# Antibody recognition of a phage gp6-like head-tail connector protein

Target, a phage gp6-like head-tail connector protein from Lactobacillales: MVILDSIKKSMRIDHTIDDDFIQQLIDTAGEYIKSAIDSSATDKDMDNYQQFDLAVSLLTQHWYLNRQEASSERIPVTVQALVQQMRGAYYANH

Starting antibody Fv: VH: QVQLVQSGAEVKKPGASVKVSCKASGYNIKFSTMNWMRQAPGQGLEWMGWILKVIDVAKYADKFQGRVTFTLDTSISTAYMELSRLRSDDTAVYYCARLPTYYNPKVSYWGQGTLVTVSS VL: DVVMTQSPLSLPVTLGQPASISCRSSQSLVKSDGTNGLHWYLQKPGQSPQLLIYKASNRSSGVPDRFSGSGSGTDFTLKISRVEAEDVGVYYCMQTLQLPYTFGQGTKLEIK

Co-folded model of the target and the binder:
């Protein structure tokens, strides 16, 4: 599970000004990646994928760093690769 | 402080469309799902779907697929739900809301509701 | 779709007495971490729904400790240890395990 303090440490954030916003991004990244794997994928399915927390963390950081720019709307290549790996695993088991 | 304020009540005839607005404050609506629910008079709650603007994805419950459209204008922090080809059984209070998520299960913020009445 | 079934649908209660509301799901709501994607809402007359209990057993902020949630899997219970006048309204269980999100039919609690 991605937690706020862990992701702040990854981005070297030592203040609390953006904590609510970063938590919102974590929530949203989780919902997006789940739906990008498959529209029927559940929170339970995500517990089976080692890549899920990494993908959530990378997407959260991407959105935070680019929040003022149109580039926030492009999904990073690394996140896309993780999603494709999880889609492969999802369809192998469903 | 998170707040969701909806547009006022509407009266429509069968076959028309309605567009309900939901203005958000206290957070960035581009980066959060916005859910829509409805409640017919004296009846229970029904989830209609959600929109996530940052990636332009909307999910609709099967019952509403093809009749409902969610949109969102980030410049005025406002989400919209449009329901077309209205029938008398679409008479309901419509709510926008943020609902519990996997990473933040305590989240619950609801608009005040918008009564849509469909009558001939 | 996950079907949520509440009982009773109507619950008249004497002030100060306990109340109990059941919610059953058509499939398990348990996640791999042992938590349940099941929440309880109260809709007071003329108001929007308000979150009471999240993840089956956790009270939301500001909710009195006379409210408690229990259960796991497919069977969940909301209990009010001593009903007060302000508890009047319709209680809903809701699942967020999978889309579409679904609600129980509602339980209308009234003071008799």
């Amino acid at each position: 599970m991605v937690i706020l303090d862990s992701i702040k440490k990854s981005m070297r954030i030592d203040h609390t000004i953006d904590d609510d916003f970063i938590q919102q991004l974590i929530d949203t990244a989780g919902e997006y990646i789940k739906s990008a794997i498959d529209s029927s994928a559940t929170d339970k399915d995500m517990d089976n994928y080692q890549q899920f927390d990494l993908a959530v963390s990378l997407l959260t950081q991407h959105w935070y760093l680019n929040r003022q720019e149109a580039s926030s709307e492009r999904i990073p290549v690394t996140v896309q690769a993780l999603v494709q790996q999880m889609r492969g695993a999802y369809y192998a088991n469903h | 402080q998170v707040q969701l304020v909806q547009s006022g009540a509407e009266v429509k005839k069968p076959g028309a469309s309605v567009k309900v607005s939901c203005k958000a404050s206290g957070y960035n609506i581009k980066f959060s799902t916005m859910n829509w629910m409805r409640q017919a008079p004296g009846q229970g709650l029904e989830w209609m779907g959600w929109i996530l603007k940052v990636i332009d994805v909307a999910k609709y419950a099967d019952k509403f697929q093809g009749r409902v459209t969610f949109t969102l204008d980030t410049s005025i922090s406002t989400a919209y739900m449009e329901l077309s080809r209205l029938r008398s059984d679409d008479t309901a209070v419509y709510y926008c809301a943020r609902l519990p998520t996997y990473y933040n299960p305590k989240v619950s913020y609801w608009g005040q509701g918008t009564l849509v009445t469909v009558s001939s | 779709d996950v079907v949520m079934t509440q009982s009773p649908l109507s619950l008249p209660v004497t002030l100060g007495q306990p109340a109990s509301i059941s919610c059953r799901s058509s499939q398990s709501l348990v996640k791999s971490d042992g938590t349940n994607g099941l929440h309880w809402y109260l809709q007071k007359p003329g108001q929007s729904p308000q979150l009471l209990i999240y993840k089956a057993s956790n009270r939301s902020s500001g909710v009195p400790d006379r409210f408690s949630g229990s259960g796991s899997g497919t069977d969940f219970t909301l209990k009010i240890s001593r009903v007060e006048a302000e508890d009047v309204g319709v209680y809903y269980c809701m699942q967020t395990l999978q889309l579409p999100y679904t609600f129980g039919q509602g339980t209308k609690l009234e003071i008799k």

The site was largely helical. Heavy-chain F31, in CDR-H1, lay against target F21, L25 and W63, while CDR-H2 covered target T28 and Y32. Heavy-chain Y103, in CDR-H3, occupied a mostly nonpolar pocket around target I26, G30, F52 and V56. The light chain met an acidic edge bearing target D43 and D47.

Residues are numbered sequentially along each chain, without an antibody numbering scheme. All structures and binding effects described here were computed rather than measured.

## 1. Heavy-chain R98T

Heavy-chain R98T left predicted binding essentially unchanged. The arginine, at the base of CDR-H3, had only grazed target Q24, and threonine made no lasting contact, suggesting that the long, charged side chain contributed little. The starting antibody remained the working design.

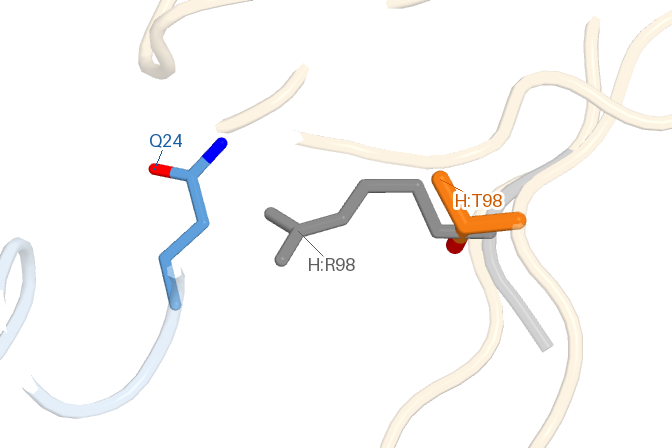
Heavy-chain R98T beside target Q24, with the old side chain in gray, the new one in orange and the target in blue. These views use one predicted model apiece and draw its polar contacts as dashes; a bond that most other predictions lack is treated as absent in the text.

## 2. Heavy-chain F31Y

The candidate carrying heavy-chain F31Y ranked about level and was not kept. Tyrosine met the same target residues, F21, L25 and W63, and preserved the backbone hydrogen bonds to target Q24 and T28. The patch apparently accepted an added hydroxyl without rewarding it.

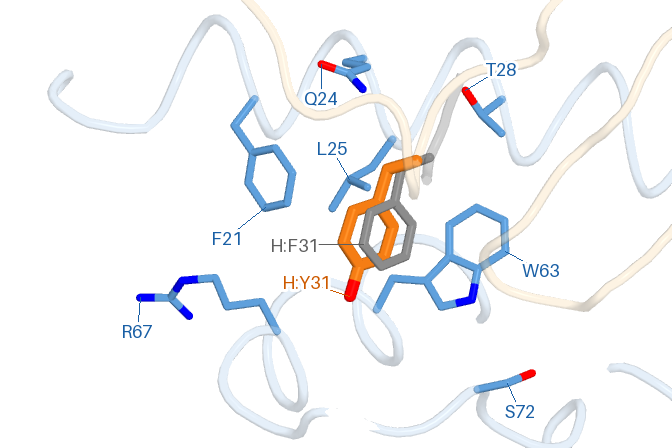
Heavy-chain F31Y among target F21, Q24, L25, T28 and W63.

## 3. Heavy-chain Y102H and Y103K

Together, heavy-chain Y102H and Y103K greatly reduced predicted binding. The two tyrosines had supplied broad packing and hydrogen bonds to target D47 and D53, respectively. The candidate could not be placed reliably, so its contacts were unknown. Putting a charged lysine into a mostly nonpolar pocket was a plausible cost, although the mutations were not separated.

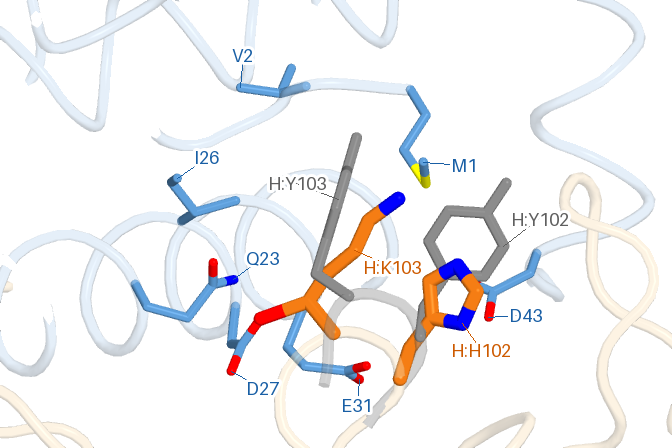
Heavy-chain Y102H and Y103K with target M1, V2, I26, D27, E31 and D43.

## 4. Heavy-chain I55V

Heavy-chain I55V came out ahead in the prediction and entered the working design. Isoleucine, in CDR-H2, had rested against target Y32; valine kept that contact and also met target I75. Being one carbon smaller may have let the branched side chain settle more closely against both.

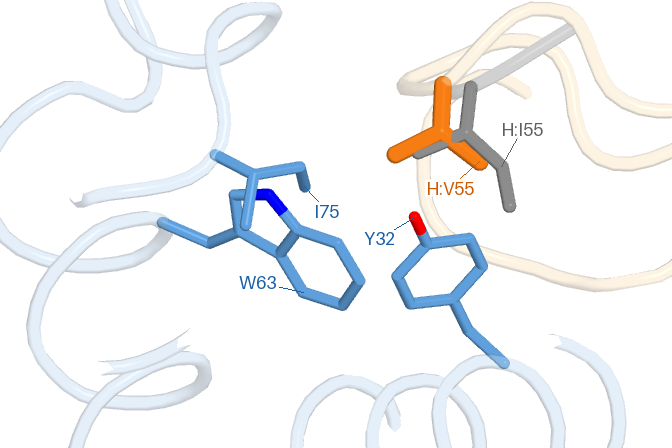
Heavy-chain I55V near target Y32, W63 and I75.

## 5. Heavy-chain F31Y and Y102M

Combining heavy-chain F31Y and Y102M made no appreciable difference to the ranking, and neither was retained. The new tyrosine held the hydrophobic patch but lacked the contacts with target R67 and S72 that phenylalanine now made. Methionine lost the hydrogen bond to target D47, yet kept a backbone hydrogen bond to target E31 and packing against target D43 and F52. An aromatic ring therefore seemed dispensable at heavy-chain position 102.

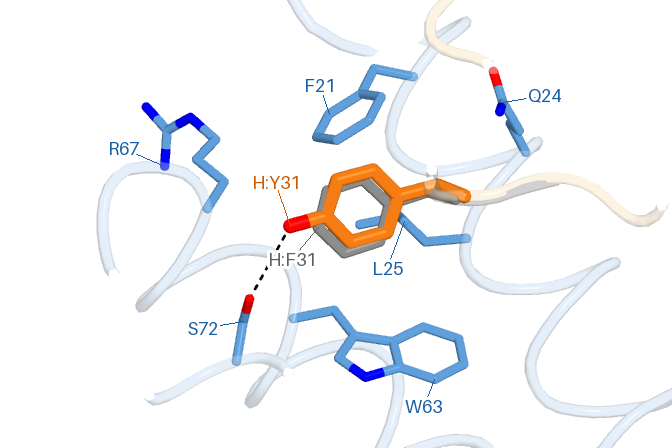
Heavy-chain F31Y with target F21, L25, W63, R67 and S72.

## 6. Light-chain S32G

Predicted binding was unchanged by light-chain S32G, which was set aside. Glycine gave up serine's packing against target D47 but maintained the backbone hydrogen bond to it. This CDR-L1 position probably acted mainly through its backbone.

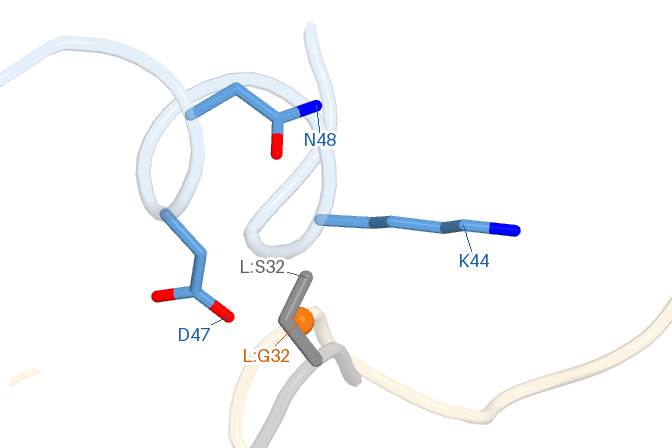
Light-chain S32G beside target K44, D47 and N48.

## 7. Heavy-chain L52F and R98N

The candidate with heavy-chain L52F and R98N ranked worse. In CDR-H2, leucine had touched target T28 and Y32, whereas phenylalanine met target E31 and Y32. The asparagine found no steady partner, and heavy-chain K30 lost its salt bridge to target E73. Since removing the arginine had been tolerated earlier, the bulky ring was the likelier cause, though it was not tested alone.

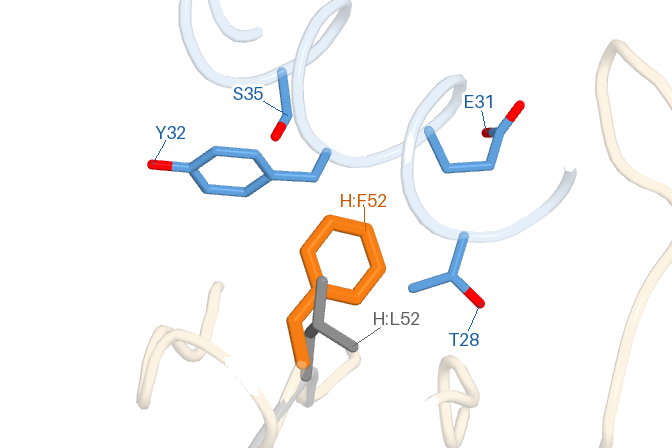
Heavy-chain L52F against target T28, E31, Y32 and S35.

## 8. Light-chain T96V

Light-chain T96V came out even in the prediction, leaving the working design as it was. Threonine and the similarly shaped valine both merely brushed target K34 and D43, so the hydroxyl at this CDR-L3 position appeared unimportant.

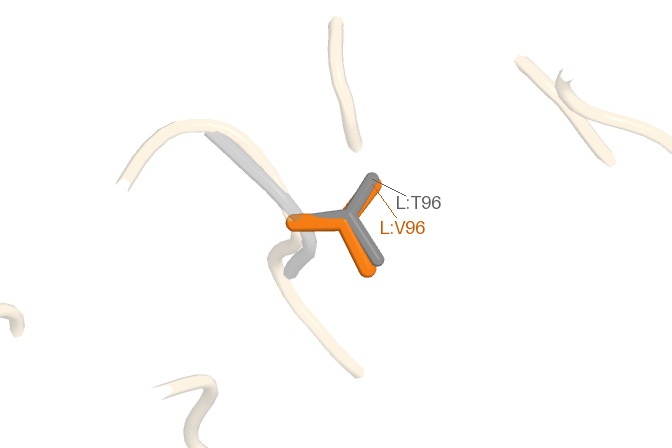
Light-chain T96V, with no target residue near enough to be drawn.

## 9. Heavy-chain F31L and Y103D

With heavy-chain F31L and Y103D, predicted binding was sharply reduced. No dependable arrangement of the complex emerged. The mutations removed aromatic rings from both hydrophobic regions, and aspartate would have brought negative charge near target D27 and D53. This candidate alone could not apportion the loss.

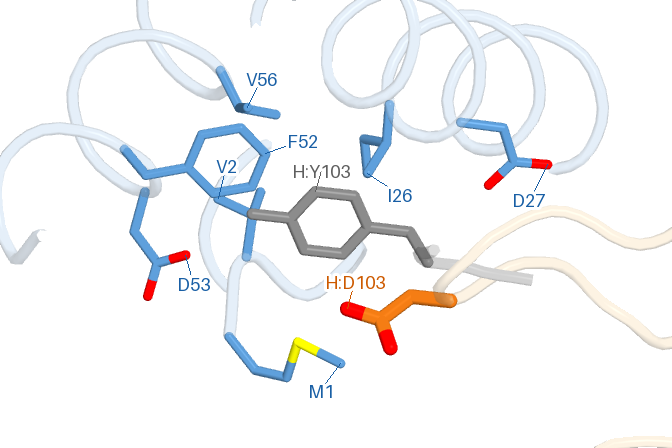
Heavy-chain Y103D, laid onto the earlier design's pose, among target I26, D27, F52, D53 and V56.

## 10. Heavy-chain S32L and N104G

Heavy-chain S32L and N104G together came out behind in the prediction. Leucine touched target Q24 as serine had, but the backbone hydrogen bonds from heavy-chain N28 and F31 to that residue disappeared. Glycine surrendered asparagine's hydrogen bond to target D27 and most of its contact there. Crowding in CDR-H1, a looser CDR-H3, or both could have been responsible.

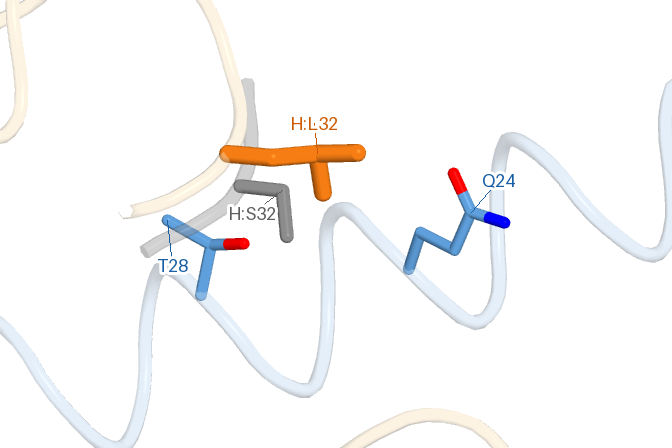
Heavy-chain S32L near target Q24 and T28.

## 11. Heavy-chain Y103P

Heavy-chain Y103P ranked far worse than the working design. Tyrosine had contacted target M1, V2, I26, D27, G30, F52 and V56 while hydrogen-bonding to target D53. Proline kept only the contact with target D27. It was presumably too short to fill the pocket and may also have distorted the loop.

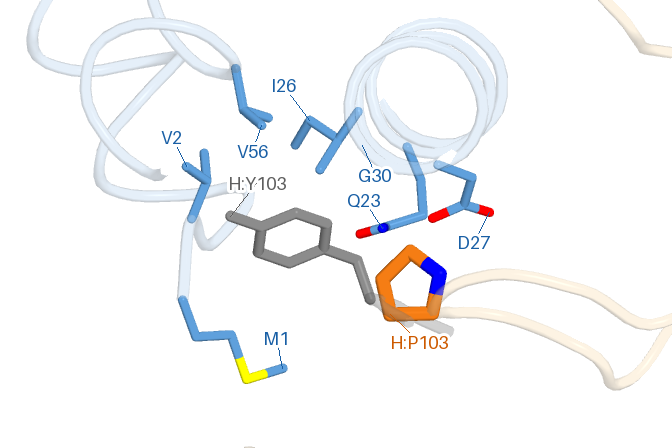
Heavy-chain Y103P with target M1, V2, I26, D27, G30 and V56.

## 12. Heavy-chain F31L

On its own, heavy-chain F31L greatly reduced predicted binding. Phenylalanine had spanned target F21, L25, W63, R67 and S72; with leucine, the antibody's placement became uncertain. Because tyrosine had been tolerated, the patch seemed to require a broad aromatic face in addition to hydrophobicity.

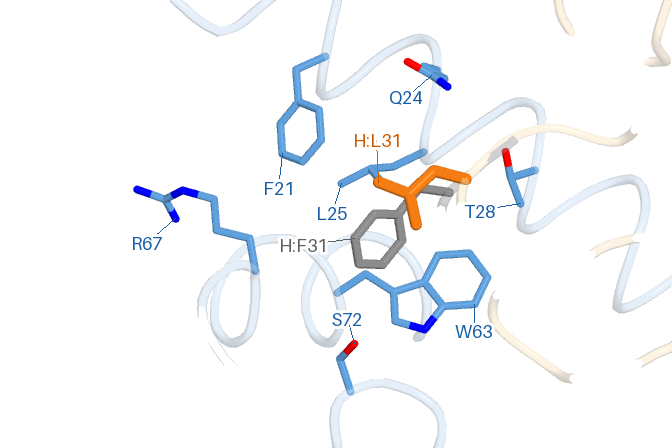
Heavy-chain F31L among target F21, L25, W63, R67 and S72.

## 13. Light-chain G37D

Light-chain G37D greatly improved predicted binding and was carried forward. Glycine, in CDR-L1, had made no stable target contact. Aspartate lay against target D43, and elsewhere heavy-chain K59 gained a hydrogen bond to target S39. Filling a gap may have helped, but neighboring carboxylates ordinarily repel, so the contacts did not fully explain the gain.

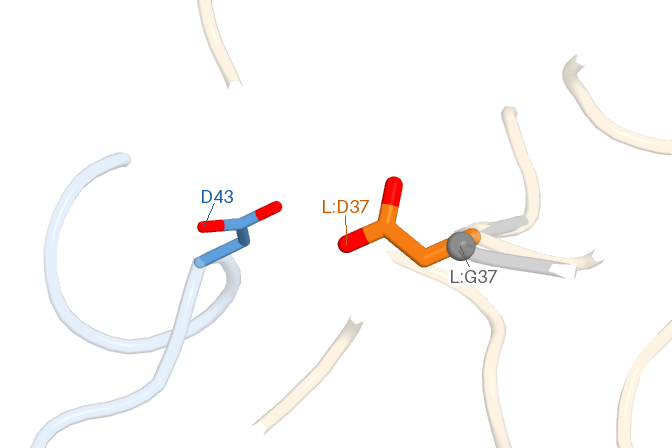
Light-chain G37D beside target D43.

## 14. Light-chain D37I

The light-chain D37I candidate fell far behind in the prediction. Isoleucine scarcely reached target D43, and heavy-chain Y102 lost its hydrogen bonds to target E31 and D47, although others formed elsewhere. A branched, nonpolar side chain apparently suited this polar edge poorly.

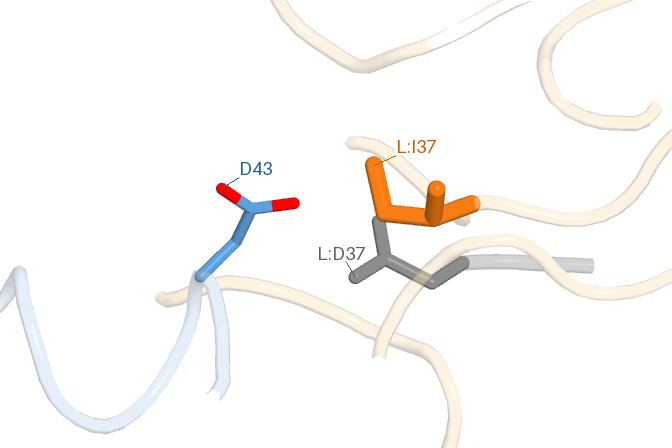
Light-chain D37I beside target D43.

## 15. Light-chain D37N

Light-chain D37N ranked worse, so aspartate stayed. Asparagine preserved the packing against target D43 and replaced the close like charge with a hydrogen bond. That exchange would normally look favorable, and the contacts left the preference for aspartate unexplained.

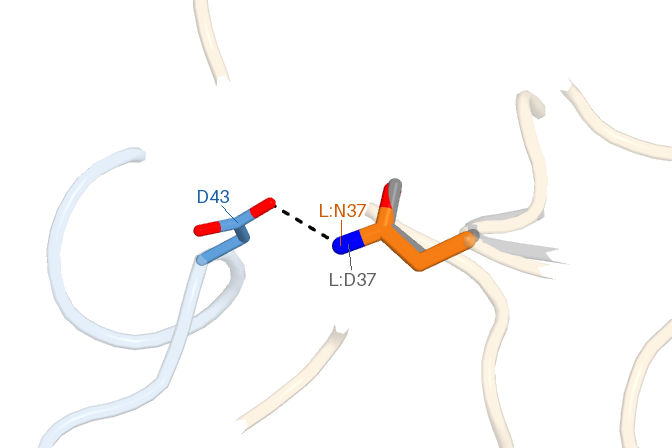
Light-chain D37N beside target D43.

## 16. Heavy-chain V54L

Heavy-chain V54L brought a large reduction in predicted binding. Leucine kept valine's contact with target W63 and added target A70. However, heavy-chain F31 parted from target W63, heavy-chain V55 from target I75, and heavy-chain K30 lost its salt bridge to target E73. The longer side chain probably gained its contact by displacing its neighbors.

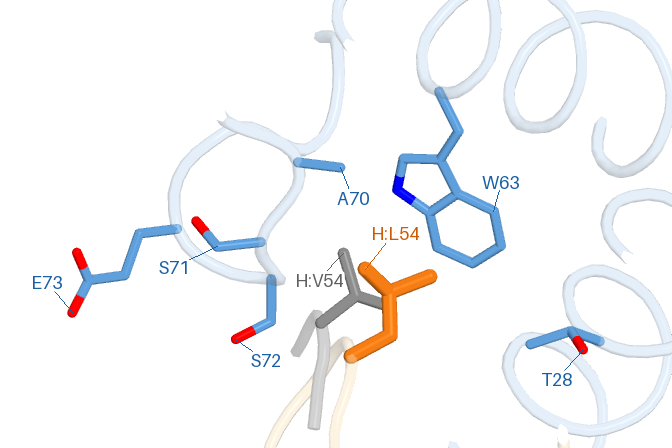
Heavy-chain V54L near target W63, A70, S72 and E73.

## 17. Heavy-chain L52I and light-chain Y101R

Pairing heavy-chain L52I with light-chain Y101R improved predicted binding, and both were kept. Isoleucine retained leucine's contacts with target T28 and Y32 and added target E31. In CDR-L3, arginine replaced tyrosine's hydrogen bond to target E31 with a salt bridge, although it also approached the positive target K34. Closer packing or charge pairing could have helped; neither mutation was tested alone.

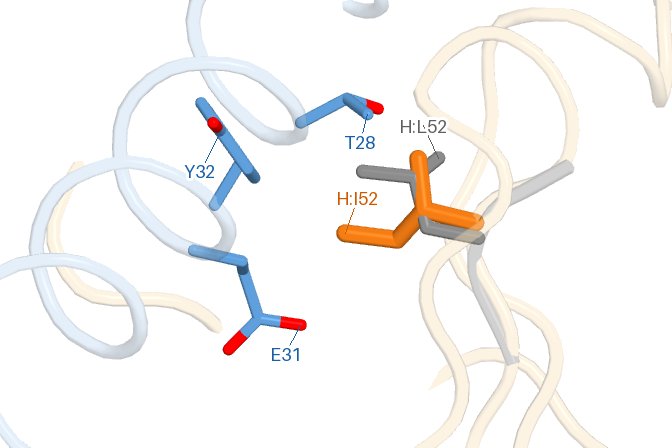
Heavy-chain L52I against target T28, E31 and Y32.

## The resulting design

Candidate 17 was the best overall, ranking far better than the start, with a confidently predicted interface. It carried heavy-chain L52I and I55V with light-chain G37D and Y101R.

Final sequence: VH: QVQLVQSGAEVKKPGASVKVSCKASGYNIKFSTMNWMRQAPGQGLEWMGWIIKVVDVAKYADKFQGRVTFTLDTSISTAYMELSRLRSDDTAVYYCARLPTYYNPKVSYWGQGTLVTVSS VL: DVVMTQSPLSLPVTLGQPASISCRSSQSLVKSDGTNDLHWYLQKPGQSPQLLIYKASNRSSGVPDRFSGSGSGTDFTLKISRVEAEDVGVYYCMQTLQLPRTFGQGTKLEIK

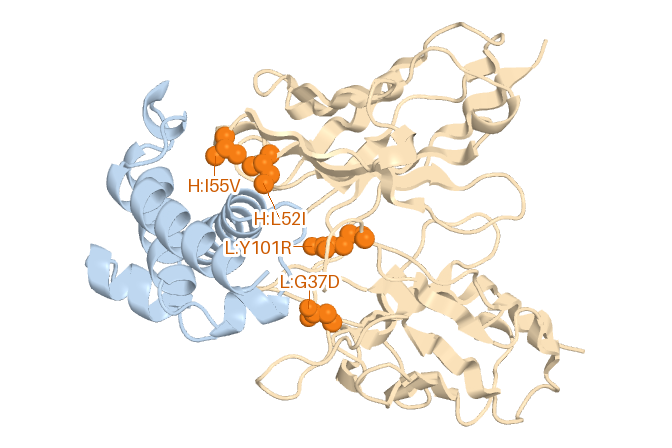
The final complex, with the target in pale blue, the antibody in pale orange and side chains that differ from the start as orange spheres.

## What the target wanted from a binder

The predictions favored two aromatic anchors: phenylalanine or tyrosine at heavy-chain position 31, against target F21, L25 and W63, and tyrosine at heavy-chain position 103, filling the pocket and hydrogen-bonding to target D53. Leucine at the first ranked far worse, as did proline at the second and the paired mutations that placed a charge there.

In CDR-H2, they favored compact, branched side chains, namely heavy-chain I52, V54 and V55. Candidates with added bulk at positions 52 or 54 lost neighboring contacts and fell behind. Heavy-chain S32 and N104, facing target Q24 and D27, fared better than leucine and glycine together.

On the light chain, the predictions preferred aspartate at position 37 to glycine, isoleucine or asparagine, despite the nearby target D43. Light-chain R101, opposite target E31, was favored in combination with heavy-chain I52. Heavy-chain positions 98 and 102 and light-chain positions 32 and 96 each tolerated a substitution without a predicted gain.